Mutating a minibinder against a CULT domain-containing protein

The target is a CULT domain-containing protein from Desulfobulbaceae.

Target sequence: MRGEPAGRRDETVLSDDREEEREGENPGIFCRTCAHRISSDNDRIAVNGSHTHTFFNPAGLVFELGCFRRAPGCLVSSEASNQFTWFAGYSWRPAFCARCAGHLGWRFEKVDHAFFSLILANLKNG

Starting binder sequence: SNAERIVEKLAPIFPEEQHPQVKPIIEKVIKENEIKSQEDYIKVLLKALAEILRVLKEQQEAKQQ

Predicted structure:
Amino acid sequence: MRGEPAGRRDETVLSDDREEEREGENPGIFCRTCAHRISSDNDRIAVNGSHTHTFFNPAGLVFELGCFRRAPGCLVSSEASNQFTWFAGYSWRPAFCARCAGHLGWRFEKVDHAFFSLILANLKNG
Amino acid sequence: SNAERIVEKLAPIFPEEQHPQVKPIIEKVIKENEIKSQEDYIKVLLKALAEILRVLKEQQEAKQQ
């Protein structure tokens, strides 16, 4: 028991109570322009078998996207659209940084599921 | 200007053929809503976006009837 490192997760001693390393290592995902916290590494998910997706919009712009279950640092449009959706069965709402209004991606939603696809070039790891 | 900044942020979301419809909507919303802070700017940007999406959705539905 005492050989068990109760303070081992502390600065000088190996932590006790095998708390998840992932909780102590949940780095933020930030707006590249203004450093506002947008999401976290633990919020990354795979959709259709991949976390990352590359799509073109109708204007021919290329987006490399990461999928996240939540993006609390975003504000989304109050109106949704299903036109030209990249994820079959989902409607989308453009999502913007709540601090600087930078366009960061889209929230995709259907009746019982939603996720964010965020433009990786507009984010930075913390 | 705020109008130019909002147009630059929102217009690329839409194909260029829709820009003649998009820009006037943005300008109208900005004219009708005073922007005196960053918070106002974000609210007006989102209001303009919602209006654009509403107008485009109505047009698409009318074409498919």

All structures and binding effects described here are computed predictions, and none was measured by experiment.

The first design makes the mutation F14R in a binder loop, where Phe14 only grazes target Ala59. It is a far poorer predicted binder than the start, which remains the running best. No reliable binding pose emerges. Since the ring contributes little contact, its role may be to support the binder's own fold.

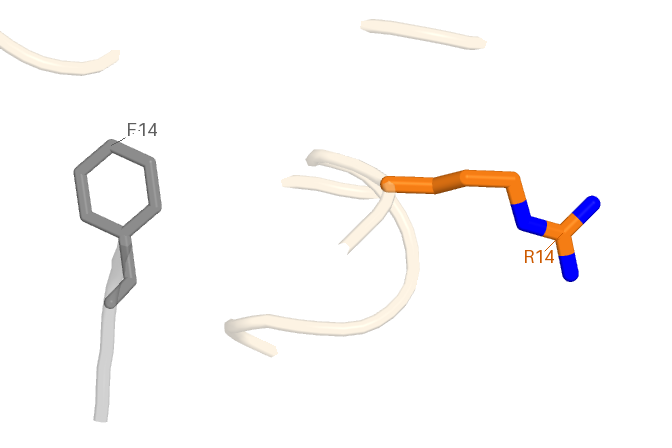
F14R laid onto the earlier pose, with the old side chain gray and the new one orange; target residues, blue in other close-ups, are too distant to draw. The close-ups each come from a single predicted structure, whose polar contacts are dashed; a bond that most other predictions lack is treated as absent in the text.

Y41R replaces Tyr41 of binder helix 3, which rests against target Ala101. The result is a poorer predicted binder. Arg41 makes no lasting contact, and binder Leu46 loses target Phe96. A flexible, charged chain probably covers the small, nonpolar alanine less well than a ring.

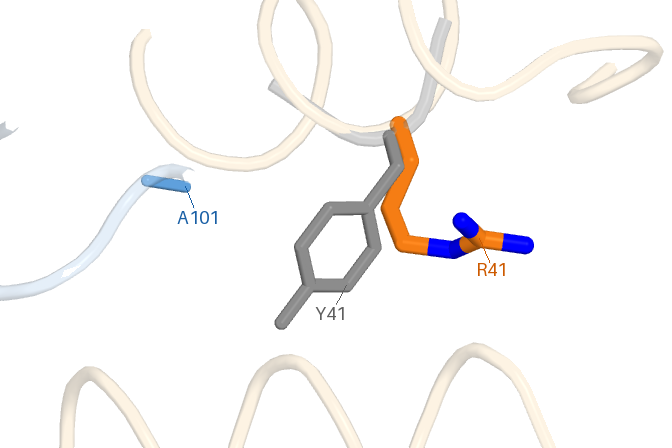
Y41R beside target Ala101.

L46F+K57E changes two helix 3 residues: Leu46, which lies on target Leu75 and Phe96, and Lys57, which has no steady partner. This is a much poorer predicted binder, with no dependable pose. Crowding by the ring or the charge reversal could be responsible.

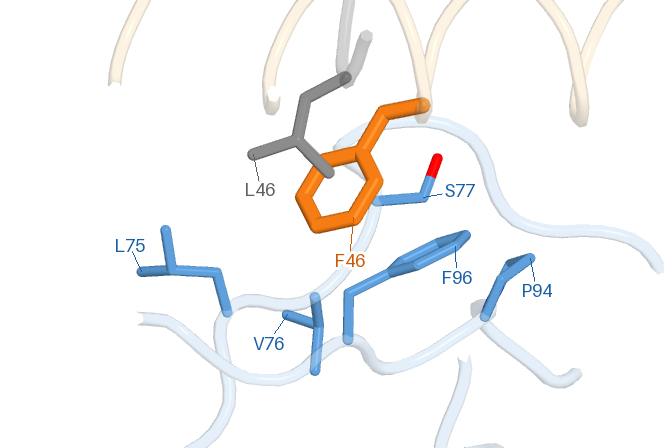
L46F among target Leu75, Val76, Ser77, Pro94 and Phe96.

L49I alters the helix 3 leucine that sits against target Ser77, Pro94 and Phe96. The design is a better predicted binder and becomes the running best. Ile49 touches the same residues, so the contacts do not explain the gain, although branching nearer the backbone may fit this surface more closely.

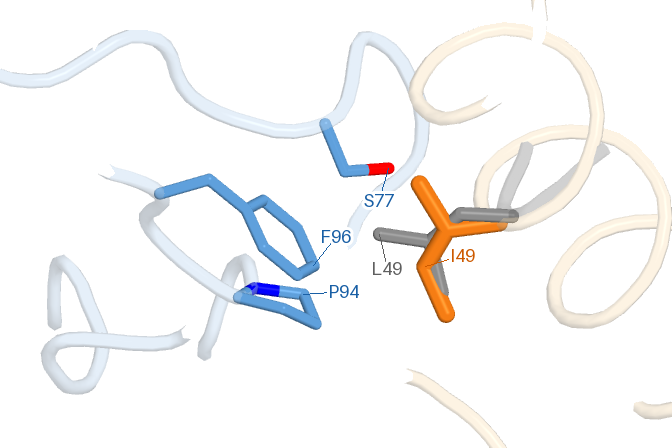
L49I against target Ser77, Pro94 and Phe96.

In K9N+I42V, the outgoing residues are Lys9 of helix 1, touching target Ala101, and Ile42 of helix 3, touching target Arg99. The pair gives a better predicted binder, and both mutations are carried forward. Asn9 hydrogen-bonds to the backbone of target Ala101 and His103, Val42 makes only glancing contacts, and binder Leu45 gains Ala101. A short amide suits exposed backbone groups and plausibly helps, but neither mutation is tested alone.

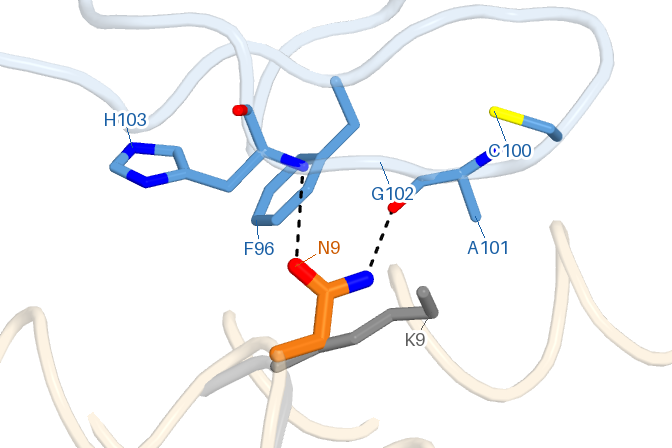
K9N near target Phe96, Cys100, Ala101, Gly102 and His103.

P15A+E16K changes loop residue Pro15, which leans on target Pro58, and Glu16 of helix 2, which has no steady target contact. It is neither a better nor a poorer predicted binder, so the running best stands. Ala15 still reaches Pro58 and Lys16 finds no partner, suggesting that both positions tolerate change.

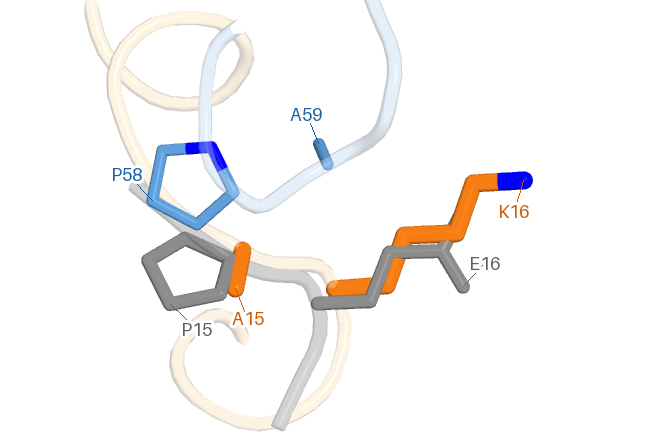
P15A+E16K with target Pro58 and Ala59.

P12H+F14T replaces Pro12 of helix 1, whose backbone hydrogen-bonds to target Asn57, along with Phe14 near target Ala59. A far poorer predicted binder results. His12 keeps the backbone bond, touches target Phe63 and hydrogen-bonds to target His103, but Thr14 has no steady contact and binder Ile49 loses target Ser77. The added contacts may not compensate for losing the proline's rigidity or the phenylalanine's bulk.

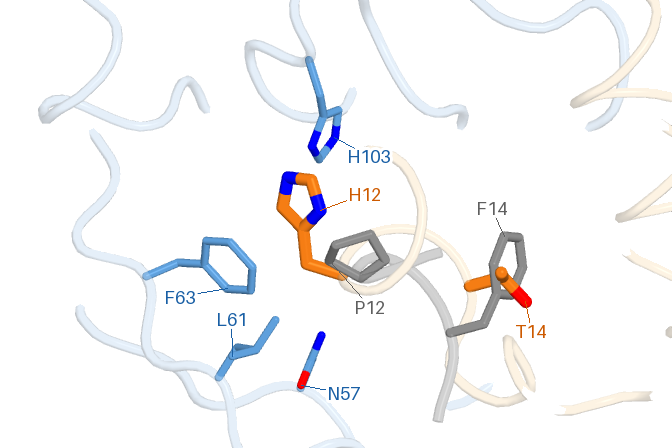
P12H+F14T with target Asn57, Leu61, Phe63 and His103.

L53F enlarges the helix 3 leucine that nestles against target Glu79, Trp92 and Pro94. This design is a far poorer predicted binder and cannot be placed on the target with confidence. The rigid ring may be the wrong shape for the space.

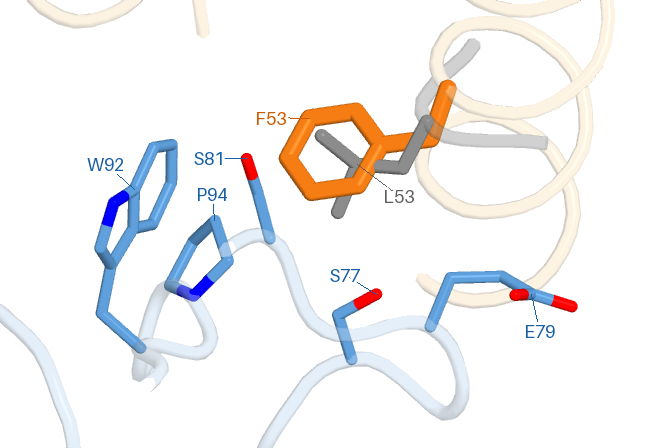
L53F among target Ser77, Glu79, Ser81, Trp92 and Pro94.

N9I exchanges the binder asparagine bonded to the backbone of target Ala101 and His103. Against the running best, it is a much poorer predicted binder. Ile9 touches target Phe96, but its side chain cannot form hydrogen bonds, which suggests that polar pairing matters more here than added hydrophobic surface.

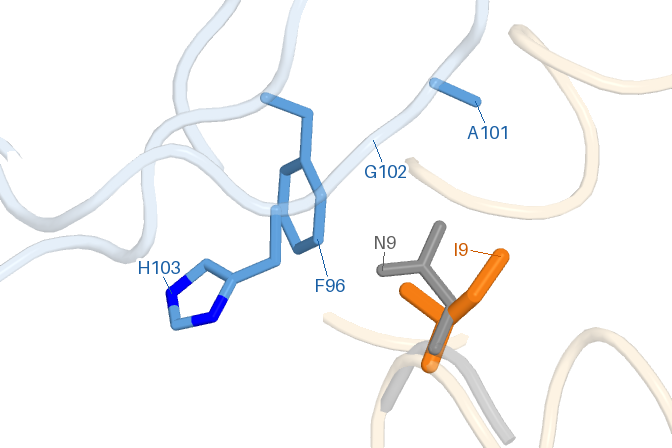
N9I near target Phe96, Ala101, Gly102 and His103.

I49H+L53A changes neighbours on helix 3 that share target Pro94. Ile49 also meets target Ser77 and Phe96, and Leu53 meets Glu79 and Trp92. The combination is a far poorer predicted binder. His49 hydrogen-bonds to Ser77 but leaves Phe96, and Ala53 retains only Glu79. Although binder Leu46 gains contacts, Asn9 and Pro12 lose their hydrogen bonds, so thinning this hydrophobic patch probably shifts helix 1 too.

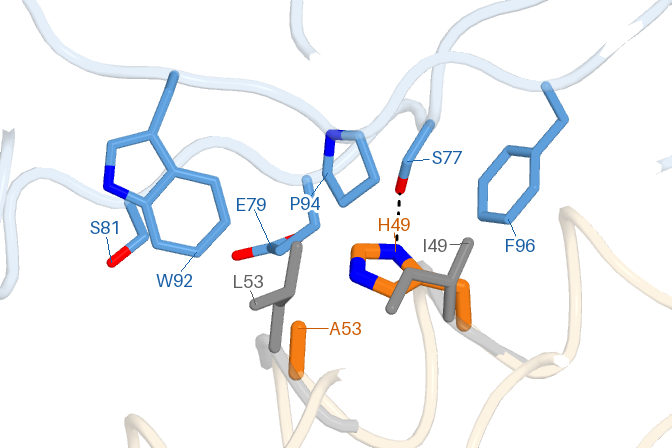
I49H+L53A with target Ser77, Glu79, Trp92, Pro94 and Phe96.

Y41F+L45Y alters two helix 3 residues that touch target Ala101, with Leu45 also lying on Phe96. It makes a much poorer predicted binder, lacking any convincing pose. Tyrosine may be too large at position 45, though loss of the Tyr41 hydroxyl could also matter.

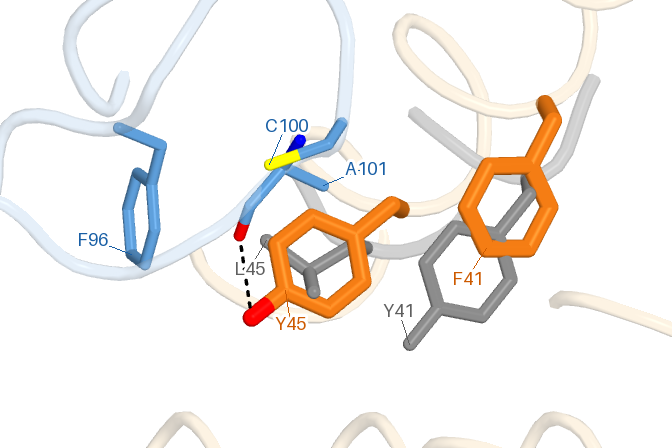
Y41F+L45Y beside target Phe96, Cys100 and Ala101.

Y41M+L53I replaces the binder tyrosine on target Ala101 and the leucine on target Glu79, Trp92 and Pro94. This too is a far poorer predicted binder. Met41 merely brushes target Cys100, Ile53 misses Trp92, and binder Asn9 loses its bond to target His103, despite new contacts from binder Gln38 and Val42. Either change in shape could loosen the fit.

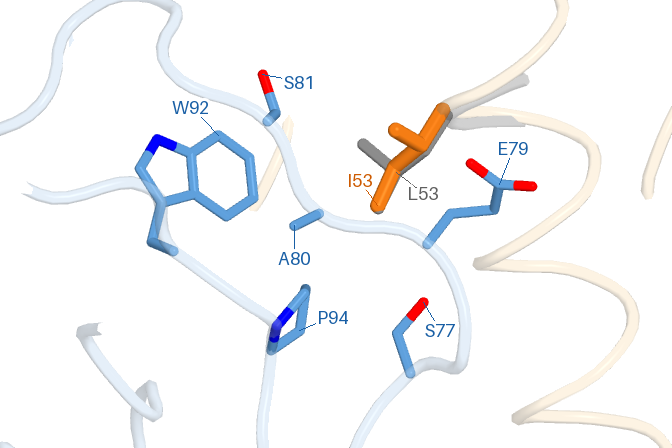
L53I among target Ser77, Glu79, Trp92 and Pro94.

P12W puts tryptophan in place of the binder proline whose backbone bonds to target Asn57. The outcome is a far poorer predicted binder. Trp12 spreads over target Asn57, Leu61 and Phe63, but the hydrogen bonds at binder positions 9 and 12 disappear, and Leu10 leaves target Phe96. Accommodating the large ring seems to pull helix 1 off its anchors.

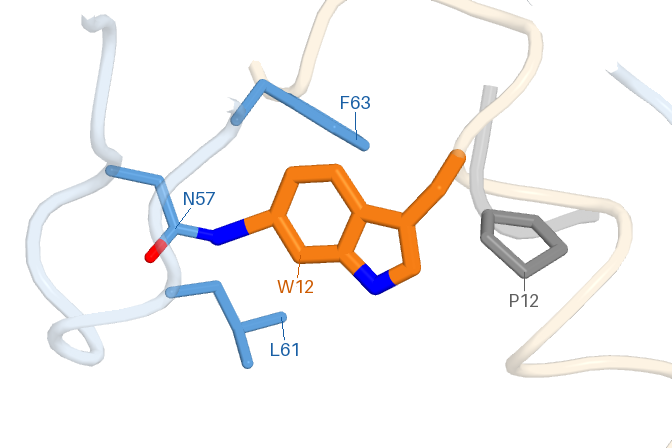
P12W against target Asn57, Leu61 and Phe63.

N9L+I13A+L53I changes binder Asn9, bonded to the target backbone, Ile13, lying on target Pro94, Phe96 and His103, and Leu53, beside target Trp92. Together they yield a much poorer predicted binder whose pose is uncertain. N9I suggests that losing the amide is costly, but the share of each mutation is unknown.

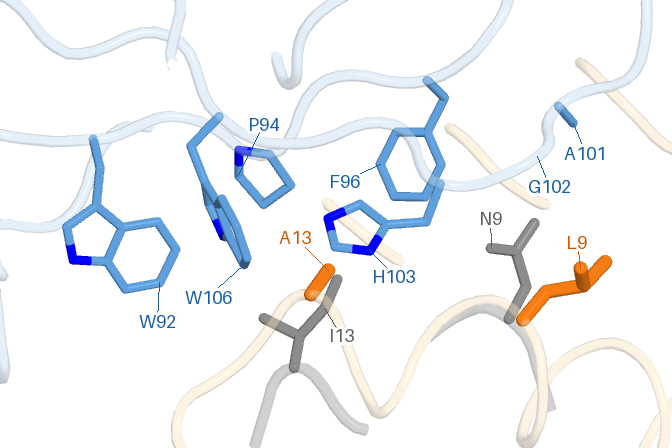
N9L+I13A with target Pro94, Phe96, Ala101 and His103.

L53H puts histidine where binder Leu53 meets target Glu79, Trp92 and Pro94. It is a far poorer predicted binder, again without a trustworthy pose. As with phenylalanine, a flat ring appears unable to stand in for leucine, and this one also adds polarity.

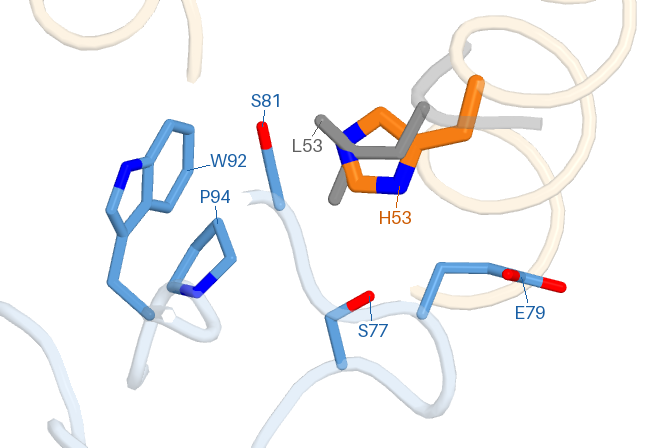
L53H among target Ser77, Glu79, Ser81, Trp92 and Pro94.

L10M changes the helix 1 leucine resting on target Phe96. The design is a much poorer predicted binder. Met10 has no steady contact, binder Asn9 loses target His103, and Ile49 loses Ser77. A salt bridge that the running best forms between binder Lys57 and target Glu79 also goes. Branched leucine may brace the interface better than flexible methionine.

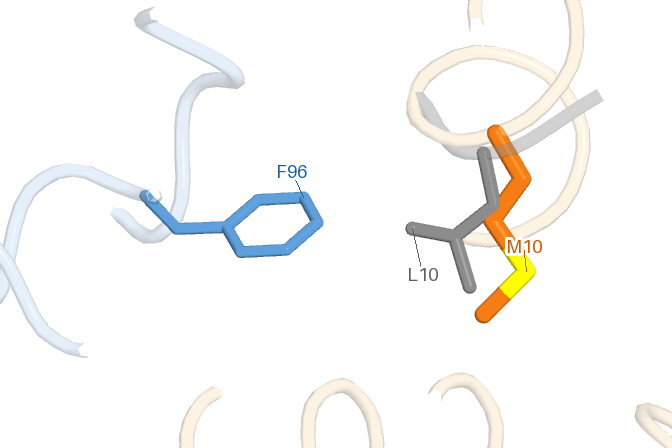
L10M beside target Phe96.

P24E replaces a helix 2 proline that makes no steady contact with the target. This gives a better predicted binder and a new running best. Glu24 has no target partner either, and the Lys57 salt bridge is lost, so contacts do not explain the improvement. Proline lacks the backbone NH used in helical hydrogen bonds, and replacing it may steady the helix.

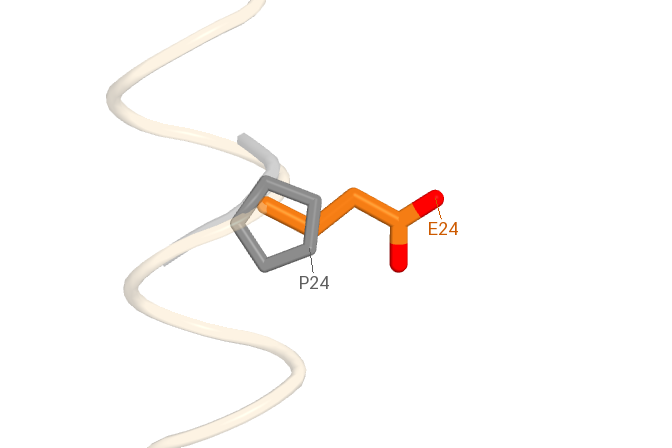
P24E, with no target residue near enough to draw.

A3E+P15A+L45T changes binder Ala3, which has no target partner, Pro15, on target Pro58, and Leu45, on target Phe96 and Ala101. It is a better predicted binder, and all three mutations are kept. Glu3 stays free of the target, Ala15 and Thr45 preserve the old contacts, and binder Leu46 gains target Val76. The smaller threonine may let helix 3 settle closer, but no single mutation can be credited.

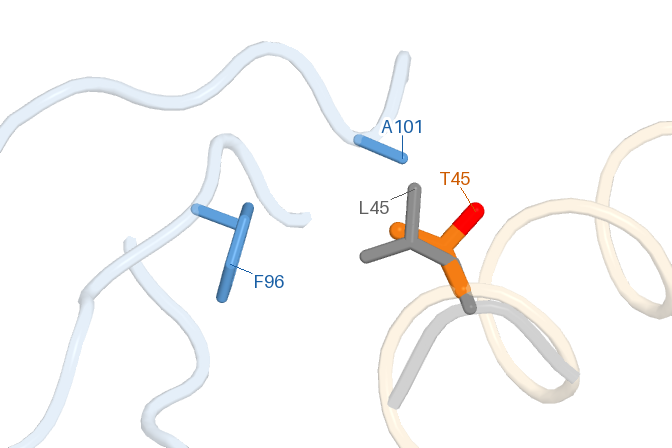
L45T against target Phe96 and Ala101.

I49F enlarges the binder isoleucine on target Ser77, Pro94 and Phe96. The result is a far poorer predicted binder. Phe49 keeps Pro94 and Phe96 but loses Ser77, while binder Ala15 and Leu46 part from target Pro58 and Val76, respectively. The ring probably props the surfaces apart.

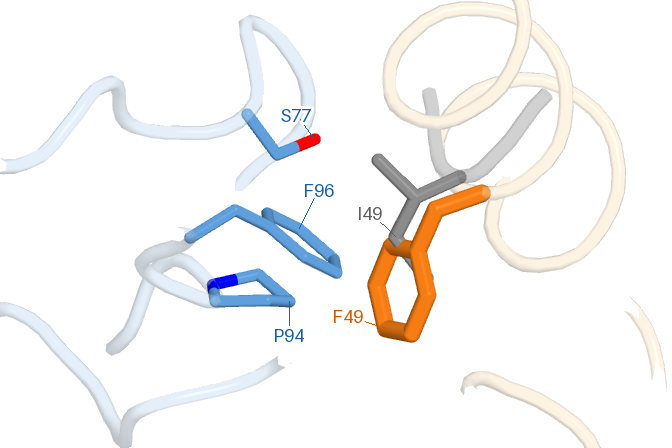
I49F against target Ser77, Pro94 and Phe96.

The best design overall carries A3E+K9N+P15A+P24E+I42V+L45T+L49I. It is a far better predicted binder than the start, and its confidently modelled interface again includes the Lys57 salt bridge.

Final binder sequence: SNEERIVENLAPIFAEEQHPQVKEIIEKVIKENEIKSQEDYVKVTLKAIAEILRVLKEQQEAKQQ

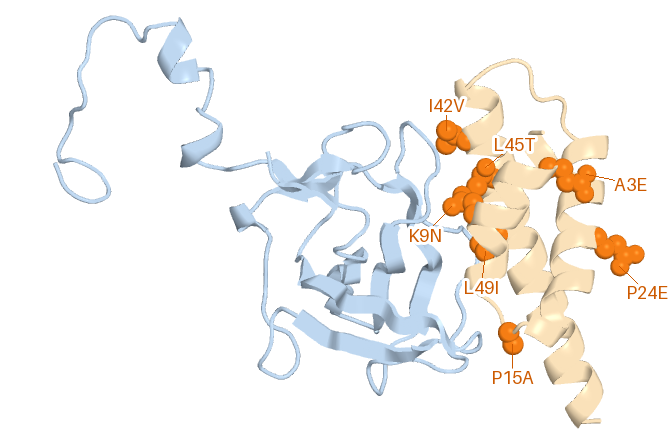
The final complex, with the target pale blue, the binder pale orange and the side chains that differ from the start as orange spheres.

The predictions favor a binder that covers target Leu75, Trp92, Pro94 and Phe96 with medium-sized, branched hydrophobic side chains: Leu10 and Ile13 from helix 1, and Leu46, Ile49 and Leu53 from helix 3. Isoleucine is preferred at 49, no tested replacement matches leucine at 53, and position 45 accepts the smaller threonine. Polar contacts surround this patch, with binder Asn9 bonding to the backbone of target Ala101 and His103, the Pro12 backbone to target Asn57, and Gln38 to the backbone of target Arg99.

The predictions also favor keeping binder Phe14 and Tyr41, and glutamate over proline at position 24. They disfavor arginine at 14 or 41, methionine at 10, a hydrophobic residue in place of Asn9, and new rings at 12, 49 or 53. Rings at 45 and 46 are suspect too, though they were tried only alongside other mutations.